The target is large ribosomal subunit protein uL22 from Fokinia.

Target sequence: MQNKIAVAKSAPIKTSAFKASLVLSLVRGLDVHAALLQLQFSRKKIAYDVHKLVRSAIANAEHNCNMDVDRLYISKILVNHAFYLKRFMPRAKGRANRIMKPFSRICLELSERQI

Starting nanobody, numbered sequentially rather than by an antibody scheme: QVQLVESGGGSVQAGGSLRLSCAASGQLSSDYVIGWFRQAPGKEREGVAALDLGLRFPYYADSVKGRFTVSLDNAKNTVYLQMNSLKPEDTALYYCAAMRRDRFRYFYAEEYDYWGQGTQVTVSA

Here is the predicted structure of the unmutated complex.
């Protein structure tokens, strides 16, 4: 018995893992159609990135894994820290301040619901 | 460059049906989303349906879910909006619009780059 899984990974996204995890919780376990709709109404900027990733995963599932789009759901979605982008912020007194901007990477898996 | 022309509007009694057409004169591809919007007098333009051409997946506003259906005829380069069980509150000027899929908010009119002229739908009690 084959259990097909379609995987998609995002490019690094400018967000903390914590902020991203809140949006991911909204869509975890949903059918892909419900997940895409939920993301349309989210106010968070990263909802765009998640929506784009889900669309990419659906295309992969259909074309590369021969899965039925109507039965797809988000079986796994998680976020990990990717890196920090270090920035100098010039100050009026000639000092520079180092700012760390977090970047995260999202990985999701789509599975088919049985029956 | 995409040009859109709506047709199929008209008058119908409550409970009736109409099918709107959105004919494109440019190349529609899997990179576009086609949206249907409506505007009643004195109200803001609201999204009613959208079709993601890449996924061939439709989206519907709650007010029309179960009554309206959007579809694509590739051969005619035309998107249809089938409106069933029409109510007087569906009376509005209906527009089709197009945006590229790299945009996100399918029900936000400001996200759409190309617009038709609109076709009037009137539903009498």

All structures and binding outcomes here are computed predictions, not measurements.

## Round 1: R105->Y

The binder's R105, in CDR3, hydrogen-bonds to the backbone of target residues L39, Q40 and S42 and packs against Q40. Swapped into the starting design, R105->Y sharply impairs predicted binding.

The variant has no reliable pose and is dropped. Arginine can donate hydrogen bonds to several backbone carbonyls at once, which tyrosine probably cannot reproduce.

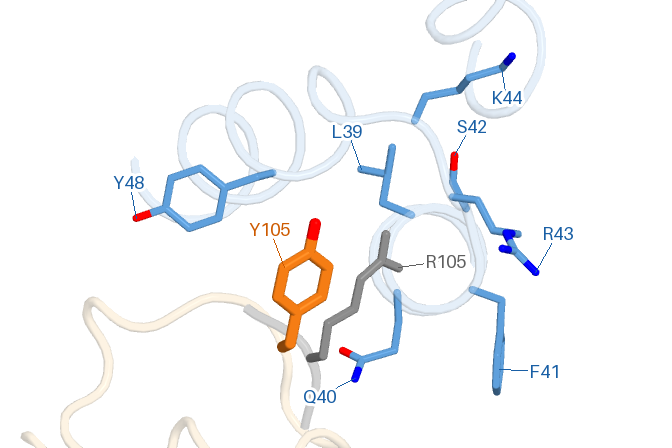
R105->Y beside target L39, Q40 and S42, with the old side chain gray, the new one orange and target residues blue. Each close-up shows one of several predicted models, with close polar atoms joined by dashes; the discussion ignores those that don't recur across predictions.

## Round 2: Y106->I

Next door, the binder's Y106 rests against target Q40, bonds to it through the backbone, and hydrogen-bonds to target R55. The predicted effect of Y106->I on binding is detrimental.

No convincing complex emerges, and tyrosine stays. Isoleucine is shorter and has no hydroxyl, so it likely cannot span the same surface.

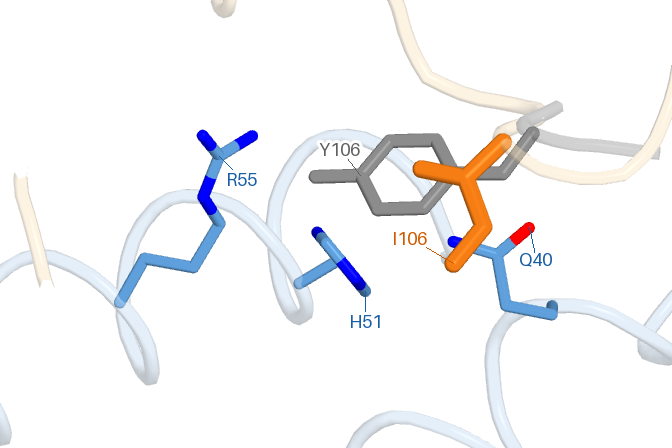
Y106->I with target Q40, H51 and R55.

## Round 3: R101->K/F104->E

The binder's R101 lies against target R55 despite their like charges and makes a backbone hydrogen bond to it. Its F104 packs against target L39, Q40, A47, Y48 and H51, with a backbone bond to Q40. Together, R101->K/F104->E leaves predicted binding about the same.

K101 keeps arginine's contacts. E104 keeps the Q40 bond, hydrogen-bonds to target H51, touches K52 and forms a salt bridge with R55, while the binder's D52 loses its own bridge to R55. New polar contacts may roughly offset what is lost. The running best is unchanged.

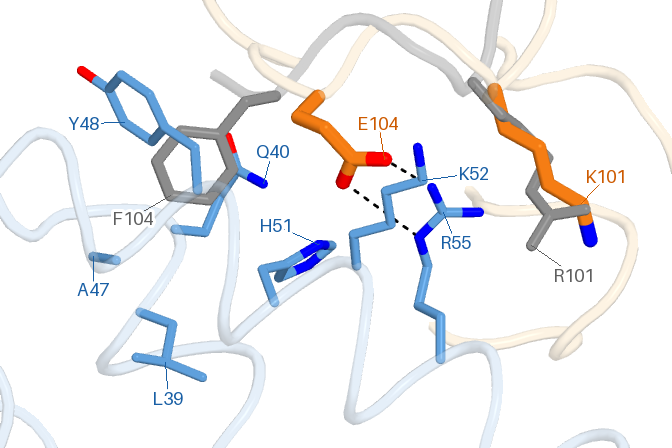
R101->K/F104->E with target Q40, H51, K52 and R55.

## Round 4: F57->Q/D102->L

In CDR2, the binder's F57 leans on target H33, while D102 in CDR3 makes a backbone hydrogen bond to target Y48. With F57->Q/D102->L in place, the binder is expected to bind far worse.

The pair cannot be placed with confidence and is discarded. Lost hydrophobic packing at 57 or a disturbed loop at 102 could be responsible.

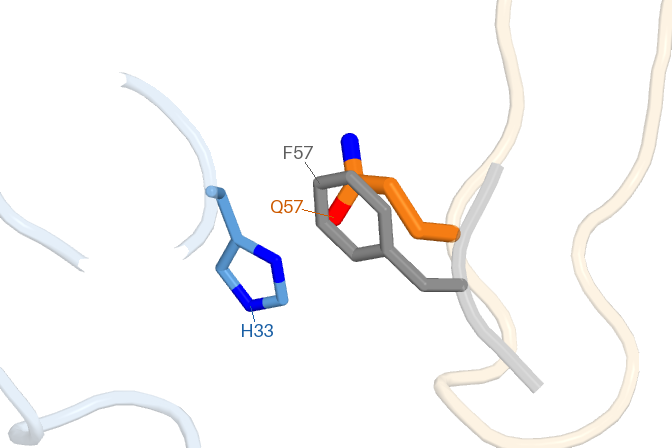
F57->Q beside target H33.

## Round 5: R103->W/F104->L

The binder's R103 only grazes target Y48 and R55, whereas F104 fills the patch around target A47, Y48 and H51. Swapping in R103->W/F104->L greatly weakens predicted binding.

With no dependable pose, the cause is unclear. Tryptophan may crowd the loop, or leucine may give up ring packing without the polar compensation glutamate offered. Neither is kept.

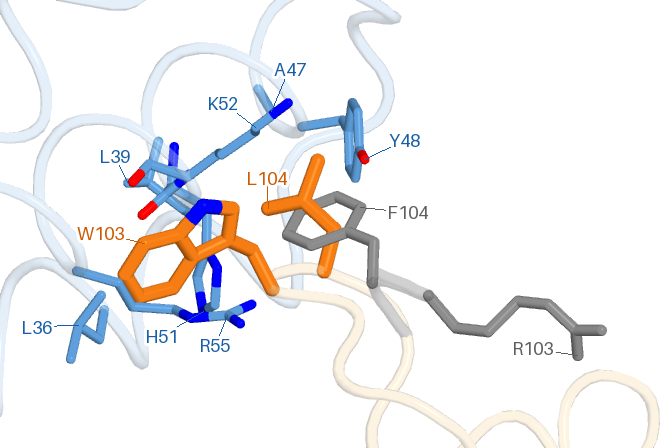
R103->W/F104->L laid onto the earlier design's pose, near target Y48, H51 and R55.

## Round 6: F104->Y/F107->Y

Each substitution adds a hydroxyl to a binder ring: F104, packed between target L39 and H51, and F107, which just brushes target Q40. The computed effect of F104->Y/F107->Y on binding is strongly detrimental.

The predicted pose becomes unreliable, and both phenylalanines stay. A buried hydroxyl needs room and a partner, and either site might lack them.

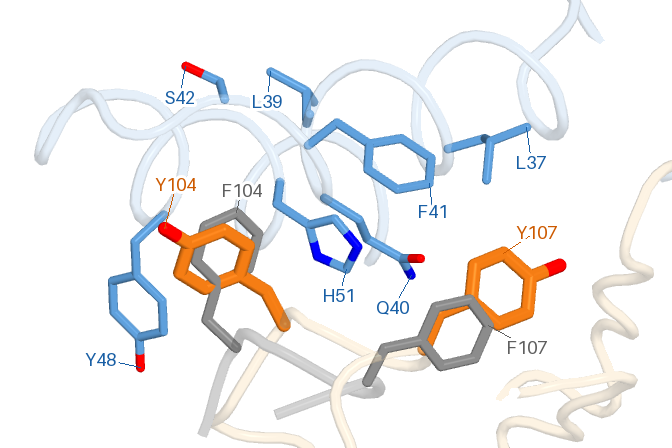
F104->Y/F107->Y among target L37, L39, Q40, Y48 and H51.

## Round 7: R103->Y/Y106->L

This pair replaces the binder's lightly engaged R103 and its Y106, which links target Q40 and R55. R103->Y/Y106->L is predicted to impair binding severely.

It yields no trustworthy complex and is set aside. The result fits round 2 in suggesting that an aliphatic side chain cannot replace Y106, although position 103 may contribute.

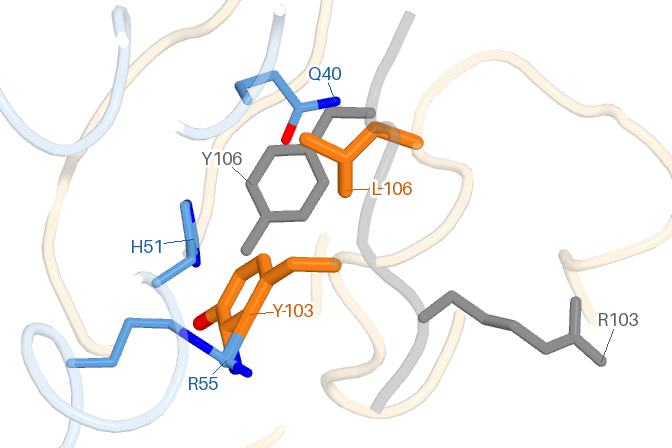
R103->Y/Y106->L with target Q40, H51 and R55.

## Round 8: G54->D

The binder's G54, in CDR2, has no steady contact with the target. With G54->D in place, the design is predicted to bind better.

D54 forms a salt bridge with target R55, joining the binder's D52. Added negative charge likely suits an arginine that also has the binder's positive R101 nearby.

The binder's Y59 gains contacts with target Q40 and H51, and F107 with L37, while R101 and D102 lose their backbone bonds to the target. This becomes the running best.

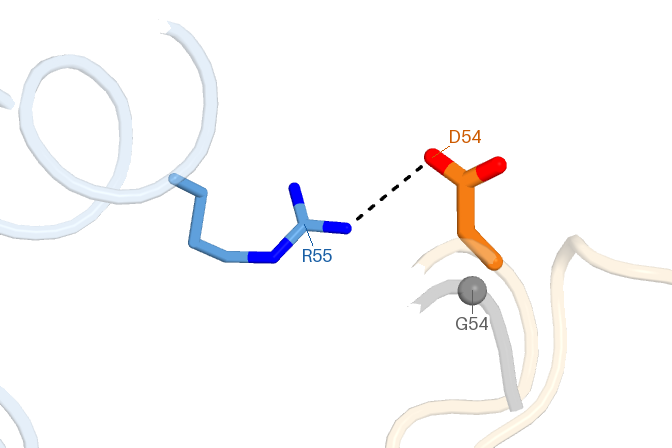
G54->D beside target R55.

## Round 9: Y59->D/F104->Y

The binder's Y59 now packs against target L36 and Q40 and hydrogen-bonds to H51. Its F104 sits against target Q40, A47, Y48 and H51. Swapped into the running best, Y59->D/F104->Y badly impairs predicted binding.

No credible pose is found, so neither carries forward. Aspartate probably suits the surface by L36 poorly. Tyrosine at 104 has again appeared only with a partner, so its share is unknown.

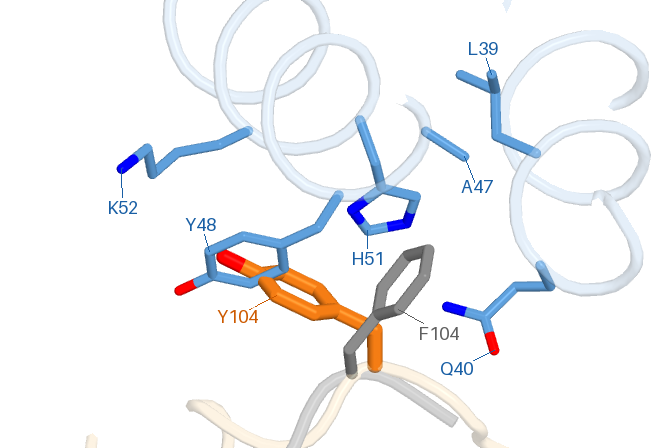
F104->Y laid onto the earlier design's pose, near target A47, Y48 and H51.

## Round 10: D102->N

The binder's D102 now makes only glancing contact with target Y48. The predicted effect of D102->N on binding is detrimental.

N102 touches Y48 just as lightly. Elsewhere, the binder's R105 gains a bond to the backbone of target L39, but L55 loses target A59 and F107 loses L37. The local contacts do not explain the decline, and D102 stays for now.

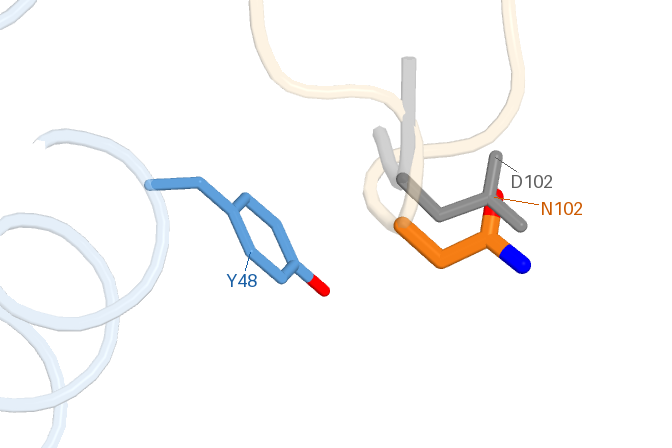
D102->N beside target Y48.

## Round 11: F57->I/M99->A

In the running best, the binder's F57 packs against target V32, H33, L36, I58 and V69, while M99 makes no lasting target contact. F57->I/M99->A is predicted to improve binding greatly.

I57 covers a smaller patch, target L36 and I58, and the binder's Y59 gains L37. A99 still does not engage the target. A compact hydrophobe may seat CDR2 better, or alanine may let CDR3 settle differently, and the round cannot separate the two. Both join the running best.

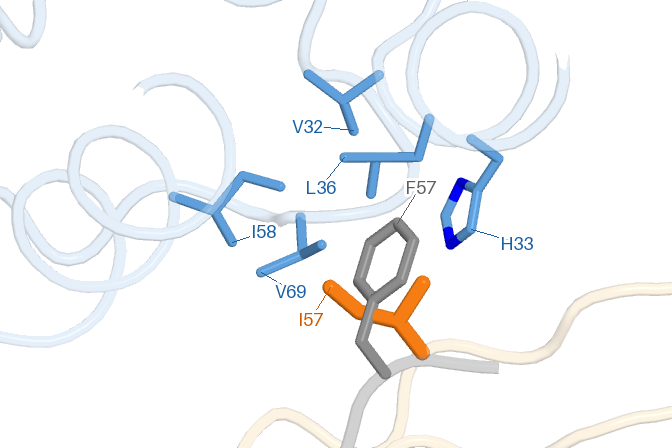
F57->I with target V32, H33, L36, I58 and V69.

## Round 12: Y59->Q/R105->Q

The binder's Y59 covers target L36, L37 and Q40 and bonds to H51, while R105 bonds to the backbone of target Q40 and S42. With Y59->Q/R105->Q in place, predicted binding is much worse.

The pose is too uncertain to read, and the pair is dropped. Glutamine can hydrogen-bond, but probably replaces neither tyrosine's broad face nor arginine's reach.

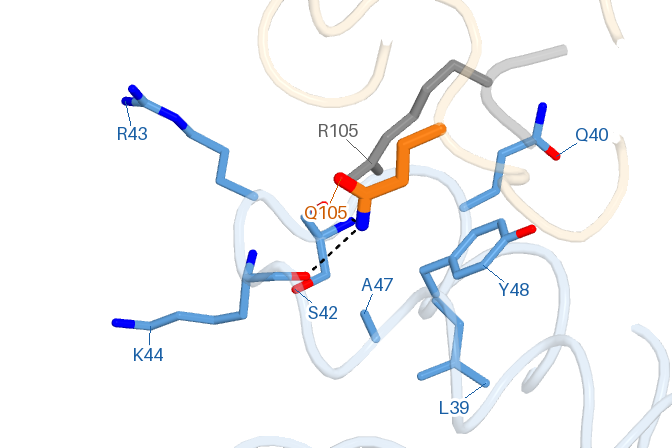
R105->Q near target L39, Q40 and S42.

## Round 13: Y59->V

Here the binder's Y59, lying across target L36, L37 and Q40, changes alone. Swapped into the running best, Y59->V sharply reduces predicted binding.

The variant finds no secure placement and is not kept. Hydrophobicity alone seems insufficient, since valine lacks both the ring and the hydroxyl that reaches target H51.

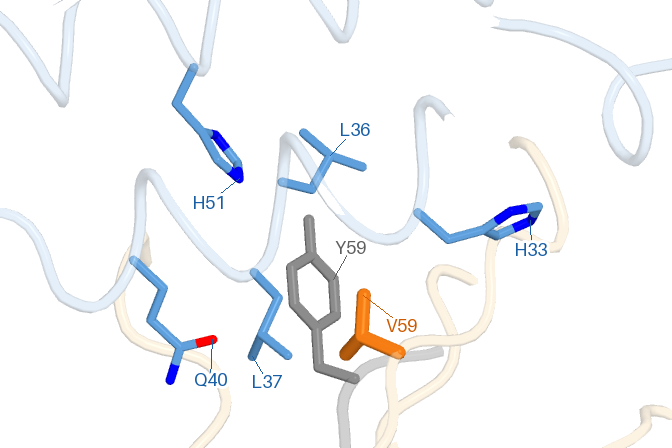
Y59->V with target L36, L37, Q40 and H51.

## Round 14: R101->W/R105->S

The binder's R101 still rests against the like-charged target R55, and R105 holds the target backbone at Q40 and S42. The computed effect of R101->W/R105->S on binding is strongly detrimental.

There is no dependable pose, and both arginines stay. Any relief of repulsion at 101 may be outweighed by tryptophan's bulk or serine's short reach.

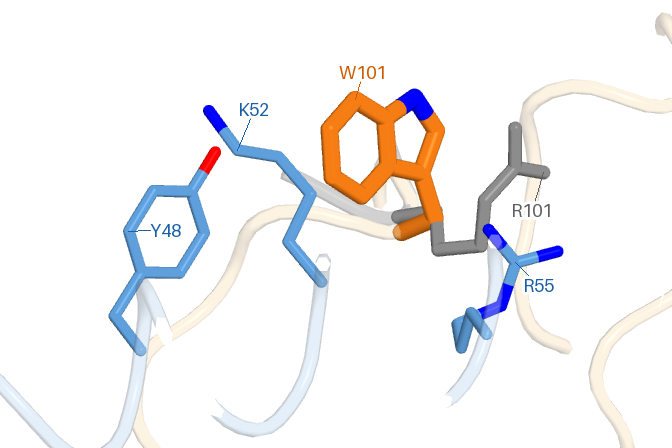
R101->W laid onto the earlier design's pose, near target Y48, K52 and R55.

## Round 15: R105->H/F107->L

Alongside the backbone-binding R105, the binder's F107 now packs against target L37 and F41. R105->H/F107->L is predicted to weaken binding greatly.

The complex is again poorly defined, and the pair is discarded. Every replacement of R105 has fared badly, which points to arginine's length and hydrogen-bond donors, though losing the F107 ring could also matter.

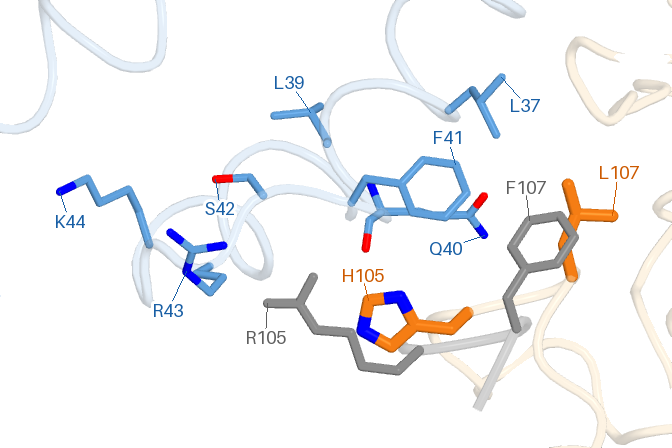
R105->H/F107->L with target L37, Q40, F41 and S42.

## Round 16: D52->E/D102->N

The binder's D52 forms a salt bridge with target R55, and D102 skims target Y48. With D52->E/D102->N in place, the design is expected to bind better.

E52 keeps the bridge and also packs against R55. N102 remains peripheral, and the binder's F104 loses contact with target L39. Because D102->N alone was unfavorable, glutamate's extra length is the likelier source of the gain, but the background has changed since that test. Both are kept.

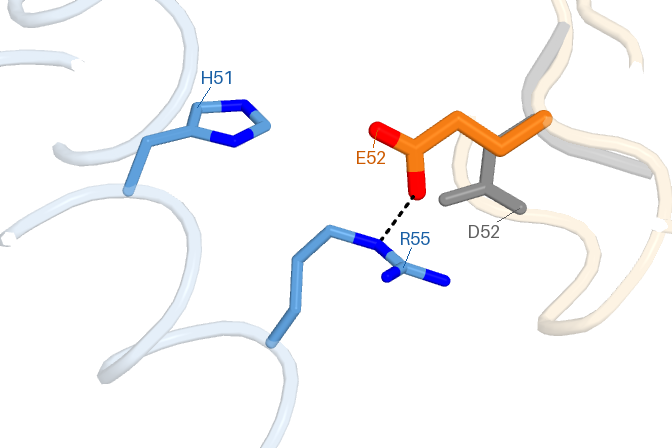
D52->E beside target H51 and R55.

## What the target wants

The best design carries D52->E/G54->D/F57->I/M99->A/D102->N. It has a confidently modelled interface and is predicted to bind far better than the start.

Final sequence: QVQLVESGGGSVQAGGSLRLSCAASGQLSSDYVIGWFRQAPGKEREGVAALELDLRIPYYADSVKGRFTVSLDNAKNTVYLQMNSLKPEDTALYYCAAARRNRFRYFYAEEYDYWGQGTQVTVSA

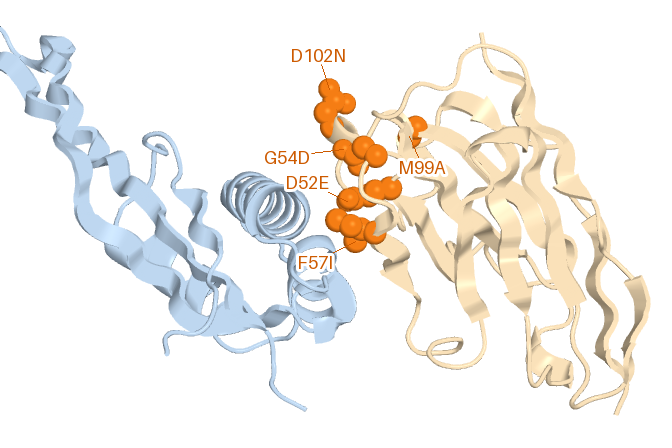
The final complex, with the target pale blue, the binder pale orange and side chains that differ from the start as orange spheres.

The predictions favor acidic side chains at binder positions 52 and 54, around target R55. Nearby, they favor hydrophobic packing on the target's helices, with binder L55 against R55 and A59, and I57 against L36. Isoleucine's advantage was seen only together with A99. Binder position 59 appears to need tyrosine, which covers target L36, L37 and Q40 while bonding to H51.

In CDR3, the predictions favor R105 for the target backbone at Q40 and S42, and Y106 against Q40 and H51. The binder's F104 packs on target A47, Y48 and H51, and F107 on L37 and F41. Evidence for these phenylalanines comes only from paired substitutions, and glutamate at 104 was tolerated alongside K101.

The predictions argue most clearly against replacing R105, shrinking Y59 or making Y106 aliphatic. Large aromatics at binder positions 101 and 103 also look risky, though neither was tested alone.